# An antibody Fv against a bacterial thiopurine S-methyltransferase

The site on this gammaproteobacterial thiopurine S-methyltransferase posed a problem of mixed charge. Arginines and glutamates sat side by side on a helix, next to strands and loops that combined histidines, small hydrophobic residues and more glutamates. A charged binder side chain reaching for a partner could easily meet a like charge as well.

Target sequence: MDQSFWMARWRQGQTGWHLPHPNPLLVKYWDALALPPGAQVFVPLCGKSEDMVWLAQQGYRGLGNELCQQAVAAFFAEQGLEPTREALNHQQIRWQAGPYTLIEGDFFRLTPTLTAQVSAVYDRAALVALPPPQRAQYARALRQLVPAGSGYLLISLEGPVAEQVGPPFSVPEREIRRLFAALPSLQHRAVHPHVRKGENWEEHVWLGRF

Starting Fv: VH: QVQLTESGPGLVAPSQSLSITCTVSGFSLTYNDVHWVRQPPGKGLEWLVVIYYDDVTEYNSALKSRLSISKDNSKSQVFLKMNSLQTDDTAMYYCARFSYMSYWGQGTTLTVSS VL: DIELTQSPATLSVTPGDSVSLSCRASQSIEISLHWYQQKSHESPRLLIKYATKLLSGIPSRFSGSGSGTDFTLSINSVETEDFGMYFCQQTYGLRYTFGGGTKLEIK

Predicted starting complex, target first:
């Protein structure tokens, strides 16, 4: 799926991936990363994430990436925050308020300079939003963006797949292990039921290090 | 409805080659992995090989020099070849979908006899 | 390759007994352990995936537990249709393996 697809969904209010509360799996598994107080957490393709709000309540600083300006604006408005905006280049705008920094722009155009202080990645609704050809590129980009030793909490999906229909896509265990084979560690910690549009999906929890 | 059906020669002589076809329906090979597993009479299950939806393959390490796998996405067929057959290759051969094999074919018997 | 050792090799029970079948891995496989049932002259049937997740249509008397290297399949009050072979399988490694199996037979 490309920029046009995701921007159209936001313009039309089709935000079914957005949760009105933090993901319970984030809440349950985050402490296993054992991050220092005040650590910066990267949240790729963040949307207007309640998960970033929860992370901030735990004392972390959020670095989000989101393509759609509407989603970025909604995030800050819902927090009652008035962000500053700085054009980083013709295609990237940094929004900053409180503990949040959101980079409006294409994920694949991010550079390590923007993520140099990140201590962990929270990946939910990002990897699984990508069609197969883009997943390998995404995994490589993450590894190049974040400092070695950064924590990784990934929440992936497996679904009832007679045909691959997405987004979100079913990304099974074998694909996760192949995509992230270059990481020093990635552990499959749990499987939880996830009902989506009347279908029985599963959320899978992965904990690792870059 | 998900189905897998194996077809093969049934009886072959030692030193010859095996070719078995798995025909699938109810799912696309461009999005699904197919595994081959065999079971000698009265014995356990032995995983042989996988072809992933993106054409990546992995082989049983003890058998990799004799095995090959390929597929035709448009025909919904997966092909297993095994060279240099021996009598202890006599087994039921199954194809199955997914890593945790939620769907299995009925199997096809291969007998290797001189 | 990752070796899976199932025990006991044979388990003789009377219908109504509760039983536990063991599968041990030669290294940690996290939760990537799956259980199959095979009745005479049938294809294997997946019962449990990822150590504990019961497949739809499988009776609730079946349950799975464990992580890392030690895994258990439990059957609460064995029924006559439960007799057969049980295999564990791992998907942690690049090359998959099955355990040697446990035969559940009527006493």
């Amino acid at each position: 799926m490309d920029q046009s697809f995701w921007m159209a969904r936001w313009r039309q209010g089709q935000t079914g991936w957005h949760l009105p509360h933090p993901n319970p799996l984030l809440v349950k598994y985050w402490d296993a990363l054992a991050l220092p107080p005040g650590a910066q957490v990267f949240v790729p393709l963040c949307g207007k994430s309640e998960d970033m709000v929860w992370l901030a309540q735990q004392g972390y600083r959020g670095l989000g990436n989101e393509l759609c300006q509407q989603a970025v604006a909604a995030f800050f408005a819902e927090q009652g925050l008035e962000p500053t905006r700085e054009a980083l280049n013709h295609q990237q705008i940094r929004w900053q308020a409180g503990p949040y920094t959101l980079i409006e722009g294409d994920f694949f155009r991010l550079t390590p300079t923007l993520t140099a202080q990140v201590s962990a990645v929270y990946d939910r609704a990002a990897l699984v939003a990508l069609p197969p050809p883009q997943r390998a590129q995404y995994a490589r980009a993450l590894r190049q963006l974040v400092p070695a030793g950064s924590g990784y909490l990934l929440i992936s999906l497996e679904g009832p797949v007679a045909e691959q229909v997405g987004p979100p896509f079913s990304v099974p265990e074998r694909e996760i292990r192949r995509l992230f084979a270059a990481l020093p560690s990635l552990q499959h910690r749990a499987v939880h039921p996830h009902v989506r549009k009347g279908e029985n999906w599963e959320e899978h929890v992965w904990l690792g290090r870059f | 409805q998900v189905q897998l059906t194996e077809s093969g020669p049934g009886l072959v002589a030692p030193s010859q080659s095996l070719s078995i076809t798995c025909t699938v329906s109810g799912f696309s090979l461009t999005y699904n992995d197919v595994h081959w597993v065999r079971q000698p009479p009265g014995k356990g299950l032995e995983w042989l090989v996988v072809i992933y939806y993106d054409d990546v393959t992995e082989y049983n390490s003890a058998l990799k020099s004799r095995l090959s796998i390929s597929k035709d996405n448009s025909k919904s067929q997966v092909f297993l070849k095994m060279n240099s057959l021996q009598t202890d290759d006599t087994a039921m051969y199954y194809c199955a979908r997914f890593s945790y094999m939620s769907y299995w074919g009925q199997g096809t018997t291969l007998t290797v006899s001189s | 390759d990752i070796e899976l050792t199932q025990s006991p090799a044979t388990l003789s029970v009377t219908p109504g007994d509760s039983v536990s079948l063991s599968c041990r891995a030669s290294q940690s496989i996290e939760i990537s352990l799956h259980w199959y049932q095979q009745k005479s002259h049938e294809s294997p049937r997946l019962l449990i995936k990822y150590a504990t997740k019961l497949l739809s249509g499988i009776p609730s008397r079946f349950s799975g537990s464990g992580s890392g290297t030690d895994f258990t399949l439990s059957i609460n009050s064995v029924e006559t249709e439960d007799f057969g072979m049980y295999f564990c399988q791992q998907t942690y490694g690049l090359r998959y393996t099955f355990g040697g199996g446990t035969k559940l037979e009527i006493k």

Every structure here, and every gain, loss or lack of change, was estimated by computation rather than measured. Binder residues carry H: or L: for the heavy or light chain, and target residues have no prefix. Numbering runs sequentially along each chain and follows no antibody scheme. Each step was made on the best design so far, called the current lead, and compared with it.

## CDR-L1 and CDR-H2 at the charged helix

Step 1, L:E30->W, was strongly disfavored by the calculation. In CDR-L1, the glutamate had formed a salt bridge with R177, rested against Q187 and H188, and hydrogen-bonded to the H188 backbone, linking the target's helix and a strand. The variant could not be placed reliably on the target, plausibly because a bulky, neutral indole could not replace the carboxylate's polar interactions.

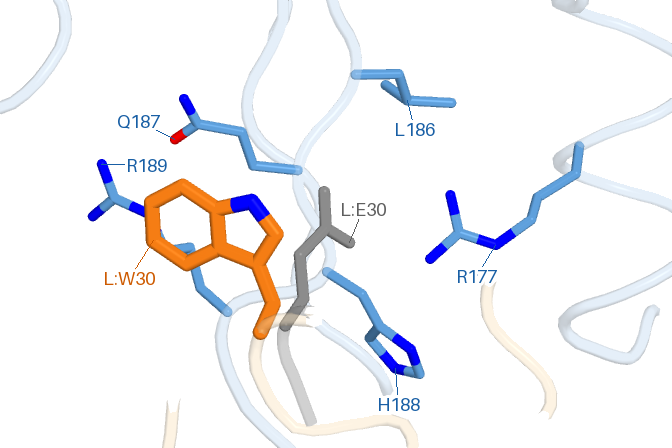
L:E30->W with target R177 and L186 to R189; close-ups show the old side chain in gray, the new one in orange and target residues in blue. Each close-up shows one of several predicted models, with close polar atoms joined by dashes; only those that persist from model to model count as bonds in the text.

Step 2 combined H:Y52->K with H:V56->I and was predicted to destabilize the complex greatly. In CDR-H2, H:Y52 had lain against R174 and R178, while H:V56 only grazed R178. No dependable structure emerged for the variant. An aromatic ring can stack on arginines whereas a lysine tends to repel them, which made H:Y52->K the likelier cause, although it was never tried alone.

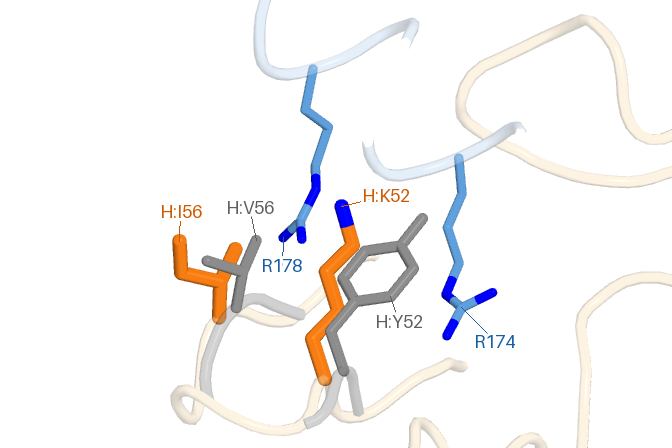
H:Y52->K and H:V56->I near target R174 and R178, with the variant overlaid on the earlier design's pose.

## CDR-L2 and CDR-H1 at the strand and loop

The calculation favored step 3, L:K53->R. The CDR-L2 lysine had packed against V191, and arginine kept that contact while also reaching P193. Its greater length and flat guanidinium group probably covered more of this nonpolar patch without changing the charge. The edit was carried forward into the current lead.

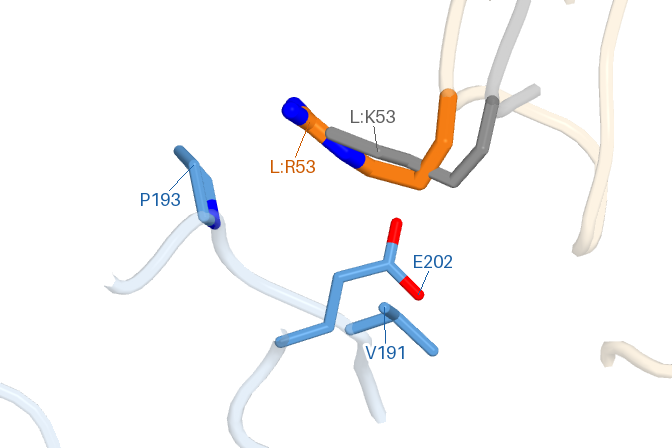
L:K53->R with target V191, P193 and E202.

Step 4, H:Y31->S, left predicted stability about the same. The CDR-H1 tyrosine had leaned on Q164 in a target loop, and serine touched the neighboring E163 instead. Elsewhere, H:Y100 gained packing against E158. These changes may have balanced out, and the edit was not kept.

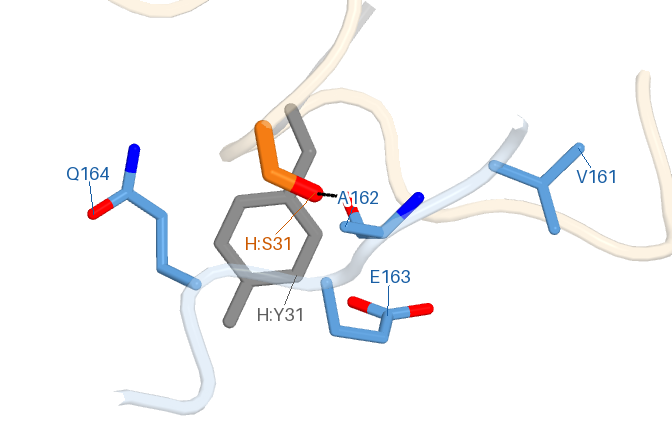
H:Y31->S beside target residues V161 to Q164.

## Around R174, R177 and R178

Step 5 repeated L:E30->W, now alongside L:R53, and the calculation again strongly disfavored it. In the current lead, the glutamate still paired with R177, touched Q187 and bonded to the H188 backbone. With tryptophan there was once more no trustworthy binding geometry, so the gain in CDR-L2 did not make this edit tolerable.

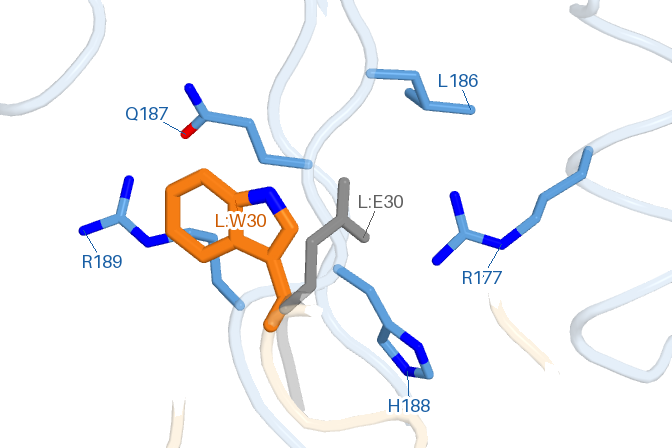
L:E30->W with target R177, L186, Q187, H188 and R189.

In step 6, H:V56->D and L:Y92->K together were roughly neutral in the calculation. H:V56 had only brushed R174, whereas aspartate formed a salt bridge with R178. In CDR-L3, lysine lay against R177 as tyrosine had. H:Y52 also gained packing on R178, and H:Y53 on E175. The added contacts brought no net benefit, and the pair was set aside.

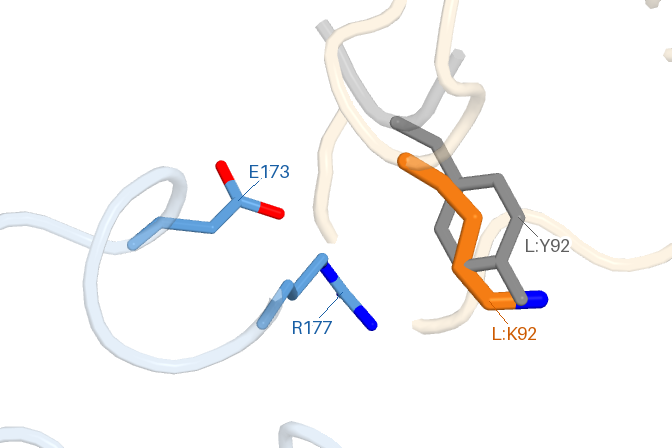
L:Y92->K with target E173 and R177.

Step 7, H:V56->A, was neither favored nor disfavored. Valine's glancing contact with R174 disappeared, and alanine made no lasting contact of its own. This suggested that the valine contributed little to the interface. The current lead stayed as it was.

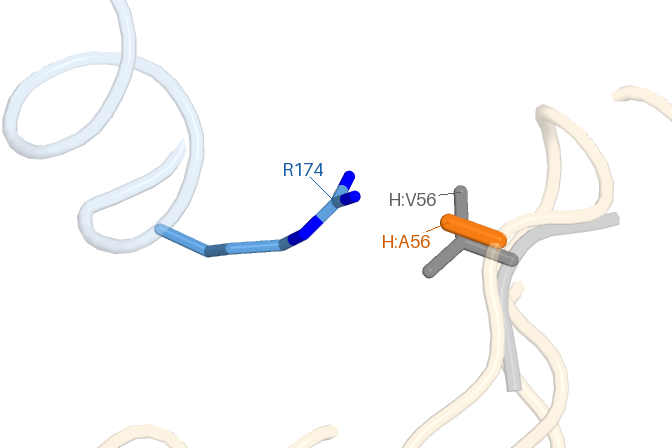
H:V56->A beside target R174.

A large destabilization was predicted for step 8, L:E30->V. Valine had no means of reproducing the salt bridge to R177 or a side-chain hydrogen bond to the H188 backbone, and the variant's placement was uncertain. Since a small hydrophobic residue fared as poorly as a large one, loss of the carboxylate seemed a better explanation than bulk alone.

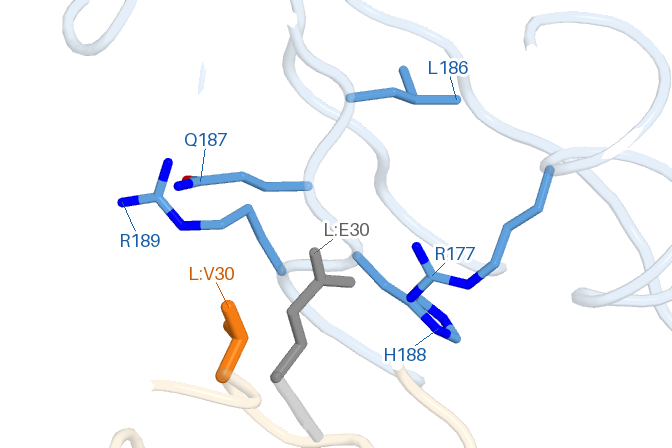
L:E30->V with target R177 and L186 to R189.

## The CDR-L2 patch and the heavy-chain loops

Step 9, L:Y50->K, was predicted to destabilize the complex severely. This CDR-L2 tyrosine had nestled against H188, V191 and H204 while hydrogen-bonding to E158. Lysine might in principle have paired with that glutamate, but the variant yielded no reliable pose. The patch appeared to need a broad ring, which a thin, charged chain could not supply.

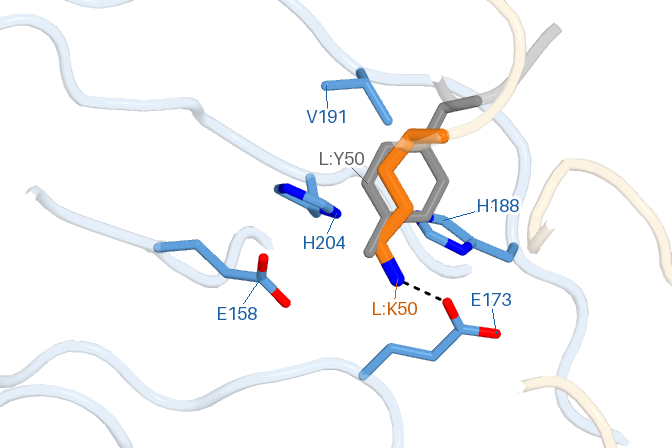
L:Y50->K among target E158, E173, H188, V191 and H204.

Step 10 paired H:Y53->K with H:D54->E and made little computed difference. H:Y53 had hydrogen-bonded to E175, whereas lysine sat near the like charge of R174. H:D54 had formed salt bridges with R174 and R178, and the longer glutamate kept the R174 pairing but approached the acidic E175. Elsewhere, H:Y100 gained packing on E158 and H:Y31 lost it on Q164. The contacts did not make clear why the like charges were tolerated. Neither edit was retained.

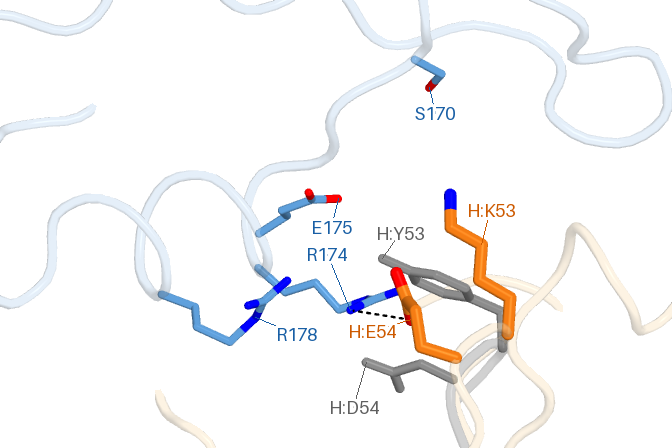
H:Y53->K and H:D54->E with target S170, R174, E175 and R178.

For step 11, H:Y31->S with H:M101->G, the prediction was essentially unchanged. Serine gave up the tyrosine's contact with Q164 and only skimmed V161 and A162. In CDR-H3, neither methionine nor glycine touched the target steadily, but the adjacent H:Y100 gained packing on E158 and G159 and a hydrogen bond to the G159 backbone. Meanwhile, H:Y100 and L:Y50 lost their hydrogen bonds to E158, and L:R53 came away from V191. Gains and losses apparently cancelled, and the current lead stood.

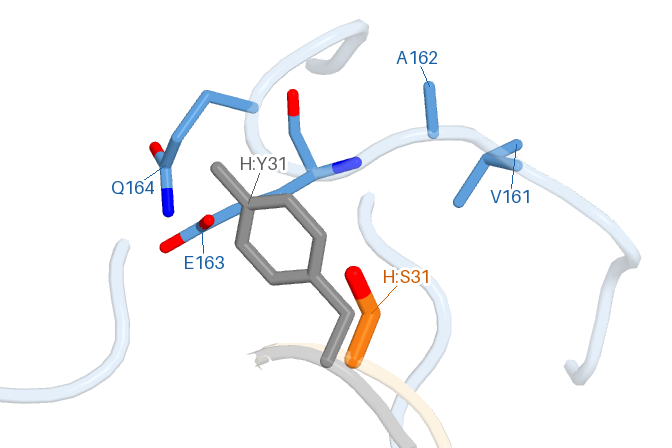
H:Y31->S with target V161, A162, E163 and Q164.

The calculation strongly disfavored step 12, H:D54->N. Aspartate had paired with R174 and R178, while asparagine held no persistent target contact. The side chains are nearly the same shape, so the result pointed to the lost negative charge. That reading also fitted step 10, where glutamate preserved the charge and was tolerated.

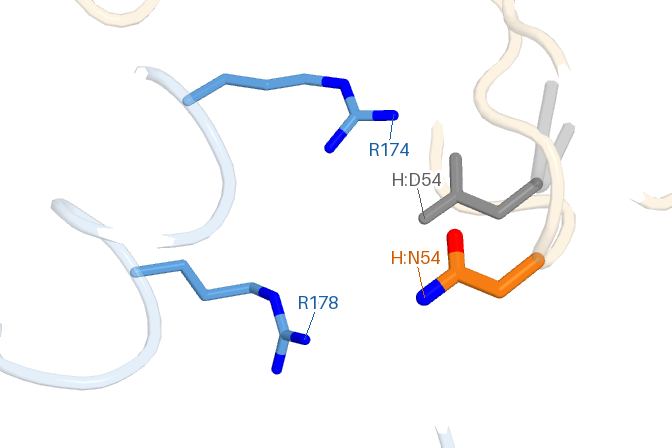
H:D54->N with target R174 and R178.

Step 13, L:Y50->W, was disfavored by the calculation. Tryptophan preserved the packing against H188, V191 and H204 and also touched E173. However, the tyrosine's hydrogen bond to E158 vanished, as did the one from H:Y100. Keeping an aromatic ring probably made the penalty milder than with lysine, but tyrosine seemed to offer the better combination of ring and polar tip, and it stayed.

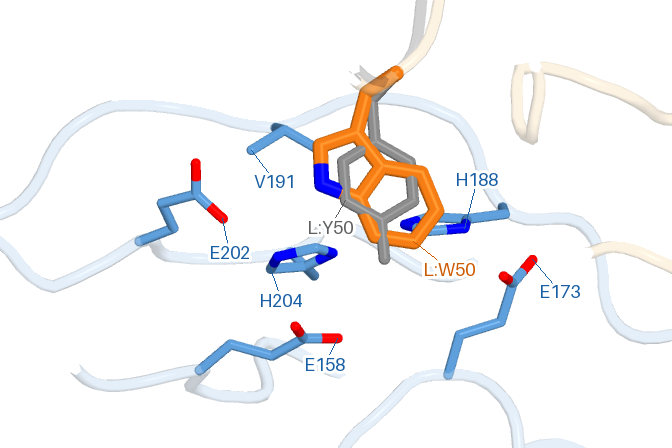
L:Y50->W among target E158, E173, H188, V191, E202 and H204.

## CDR-L3 and CDR-H3

Step 14 made L:Y92->K alone, and it was predicted to stabilize the complex. Both residues packed against R177, so the contacts did not explain the gain. The same edit had been neutral when combined with H:V56->D in step 6, which suggested that the aspartate had offset the benefit despite its salt bridge. L:K92 became part of the current lead.

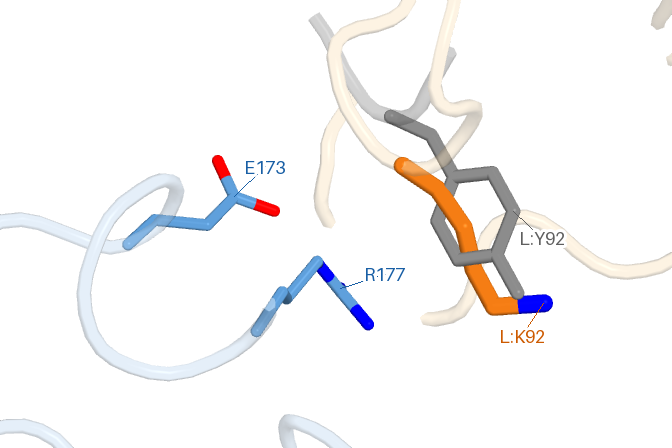
L:Y92->K beside target E173 and R177.

In step 15, H:S99->G and H:M101->G were together favored by the calculation. H:S99 had just reached R174 and its replacement just reached E158, while H:G101, like the methionine, had no steady partner. Between them, H:Y100 exchanged its earlier hydrogen bond to E158 for one made through its own backbone. H:Y31 also gained packing on P132, and H:Y53 a hydrogen bond to R178. The flanking glycines may have let CDR-H3 settle differently against the target. H:M101->G had shown no benefit in step 11 and H:S99->G was never tried alone, so the gain could be assigned only to the pair. Both were carried forward.

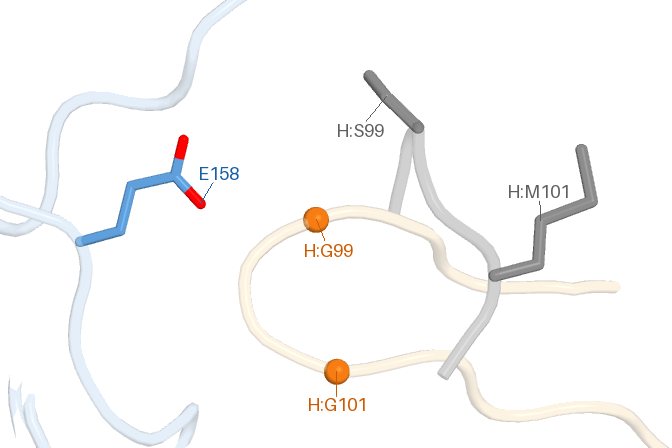
H:S99->G and H:M101->G near target E158, with the old binder overlaid on the new pose.

Step 16 introduced L:T91->R and L:K92->E, a combination predicted to destabilize the complex. L:T91 had hydrogen-bonded to E173, and arginine did not. Glutamate kept the lysine's packing on R177 and added a salt bridge to it, and the backbones of L:R91, L:E92 and L:G93 bonded to R174. In the heavy chain, however, H:D33 lost its salt bridge with R174, H:Y53 its bond to R178, and H:Y100 its backbone bond to E158. The local gains seemed to come at the heavy chain's expense, though neither edit could be blamed separately. Both were dropped.

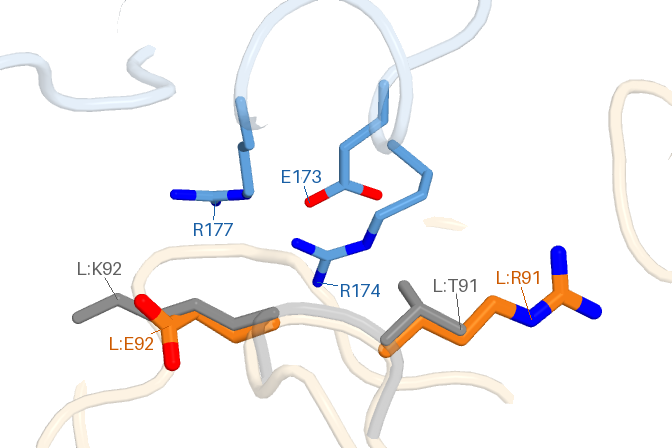
L:T91->R and L:K92->E with target E173, R174 and R177.

## The whole interface

The best design was the one from step 15, carrying L:K53->R, L:Y92->K, H:S99->G and H:M101->G. The calculation strongly favored it over the starting Fv, and its interface was modelled with confidence.

Final Fv: VH: QVQLTESGPGLVAPSQSLSITCTVSGFSLTYNDVHWVRQPPGKGLEWLVVIYYDDVTEYNSALKSRLSISKDNSKSQVFLKMNSLQTDDTAMYYCARFGYGSYWGQGTTLTVSS VL: DIELTQSPATLSVTPGDSVSLSCRASQSIEISLHWYQQKSHESPRLLIKYATRLLSGIPSRFSGSGSGTDFTLSINSVETEDFGMYFCQQTKGLRYTFGGGTKLEIK

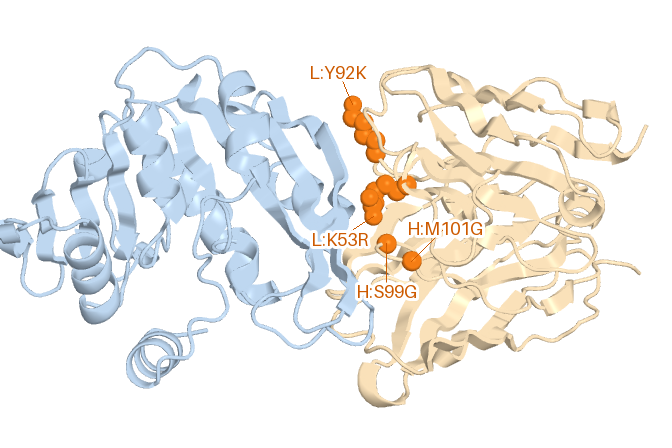
The final complex, with the target in pale blue, the binder in pale orange and side chains that differ from the start as orange spheres.

The predictions favored acidic side chains facing the helix arginines: glutamate at L:30 for R177 and the H188 backbone, and a carboxylate at H:54 for R174 or R178. They favored tyrosine at L:50, packing on H188, V191 and H204 while bonding to E158, and probably an aromatic ring at H:52 against the arginines. Arginine was preferred at L:53 and lysine at L:92. So were glycines on both sides of H:Y100, which in the final model lay along E158 to P160 and N200 to E202. H:31 and H:56 tolerated smaller residues where tested.

The changes to avoid, by these predictions, were removing the charge at L:30 or H:54, replacing L:Y50 with lysine or tryptophan, and probably placing lysine at H:52. An added salt bridge was not enough to make a design favored, particularly when existing contacts were lost elsewhere.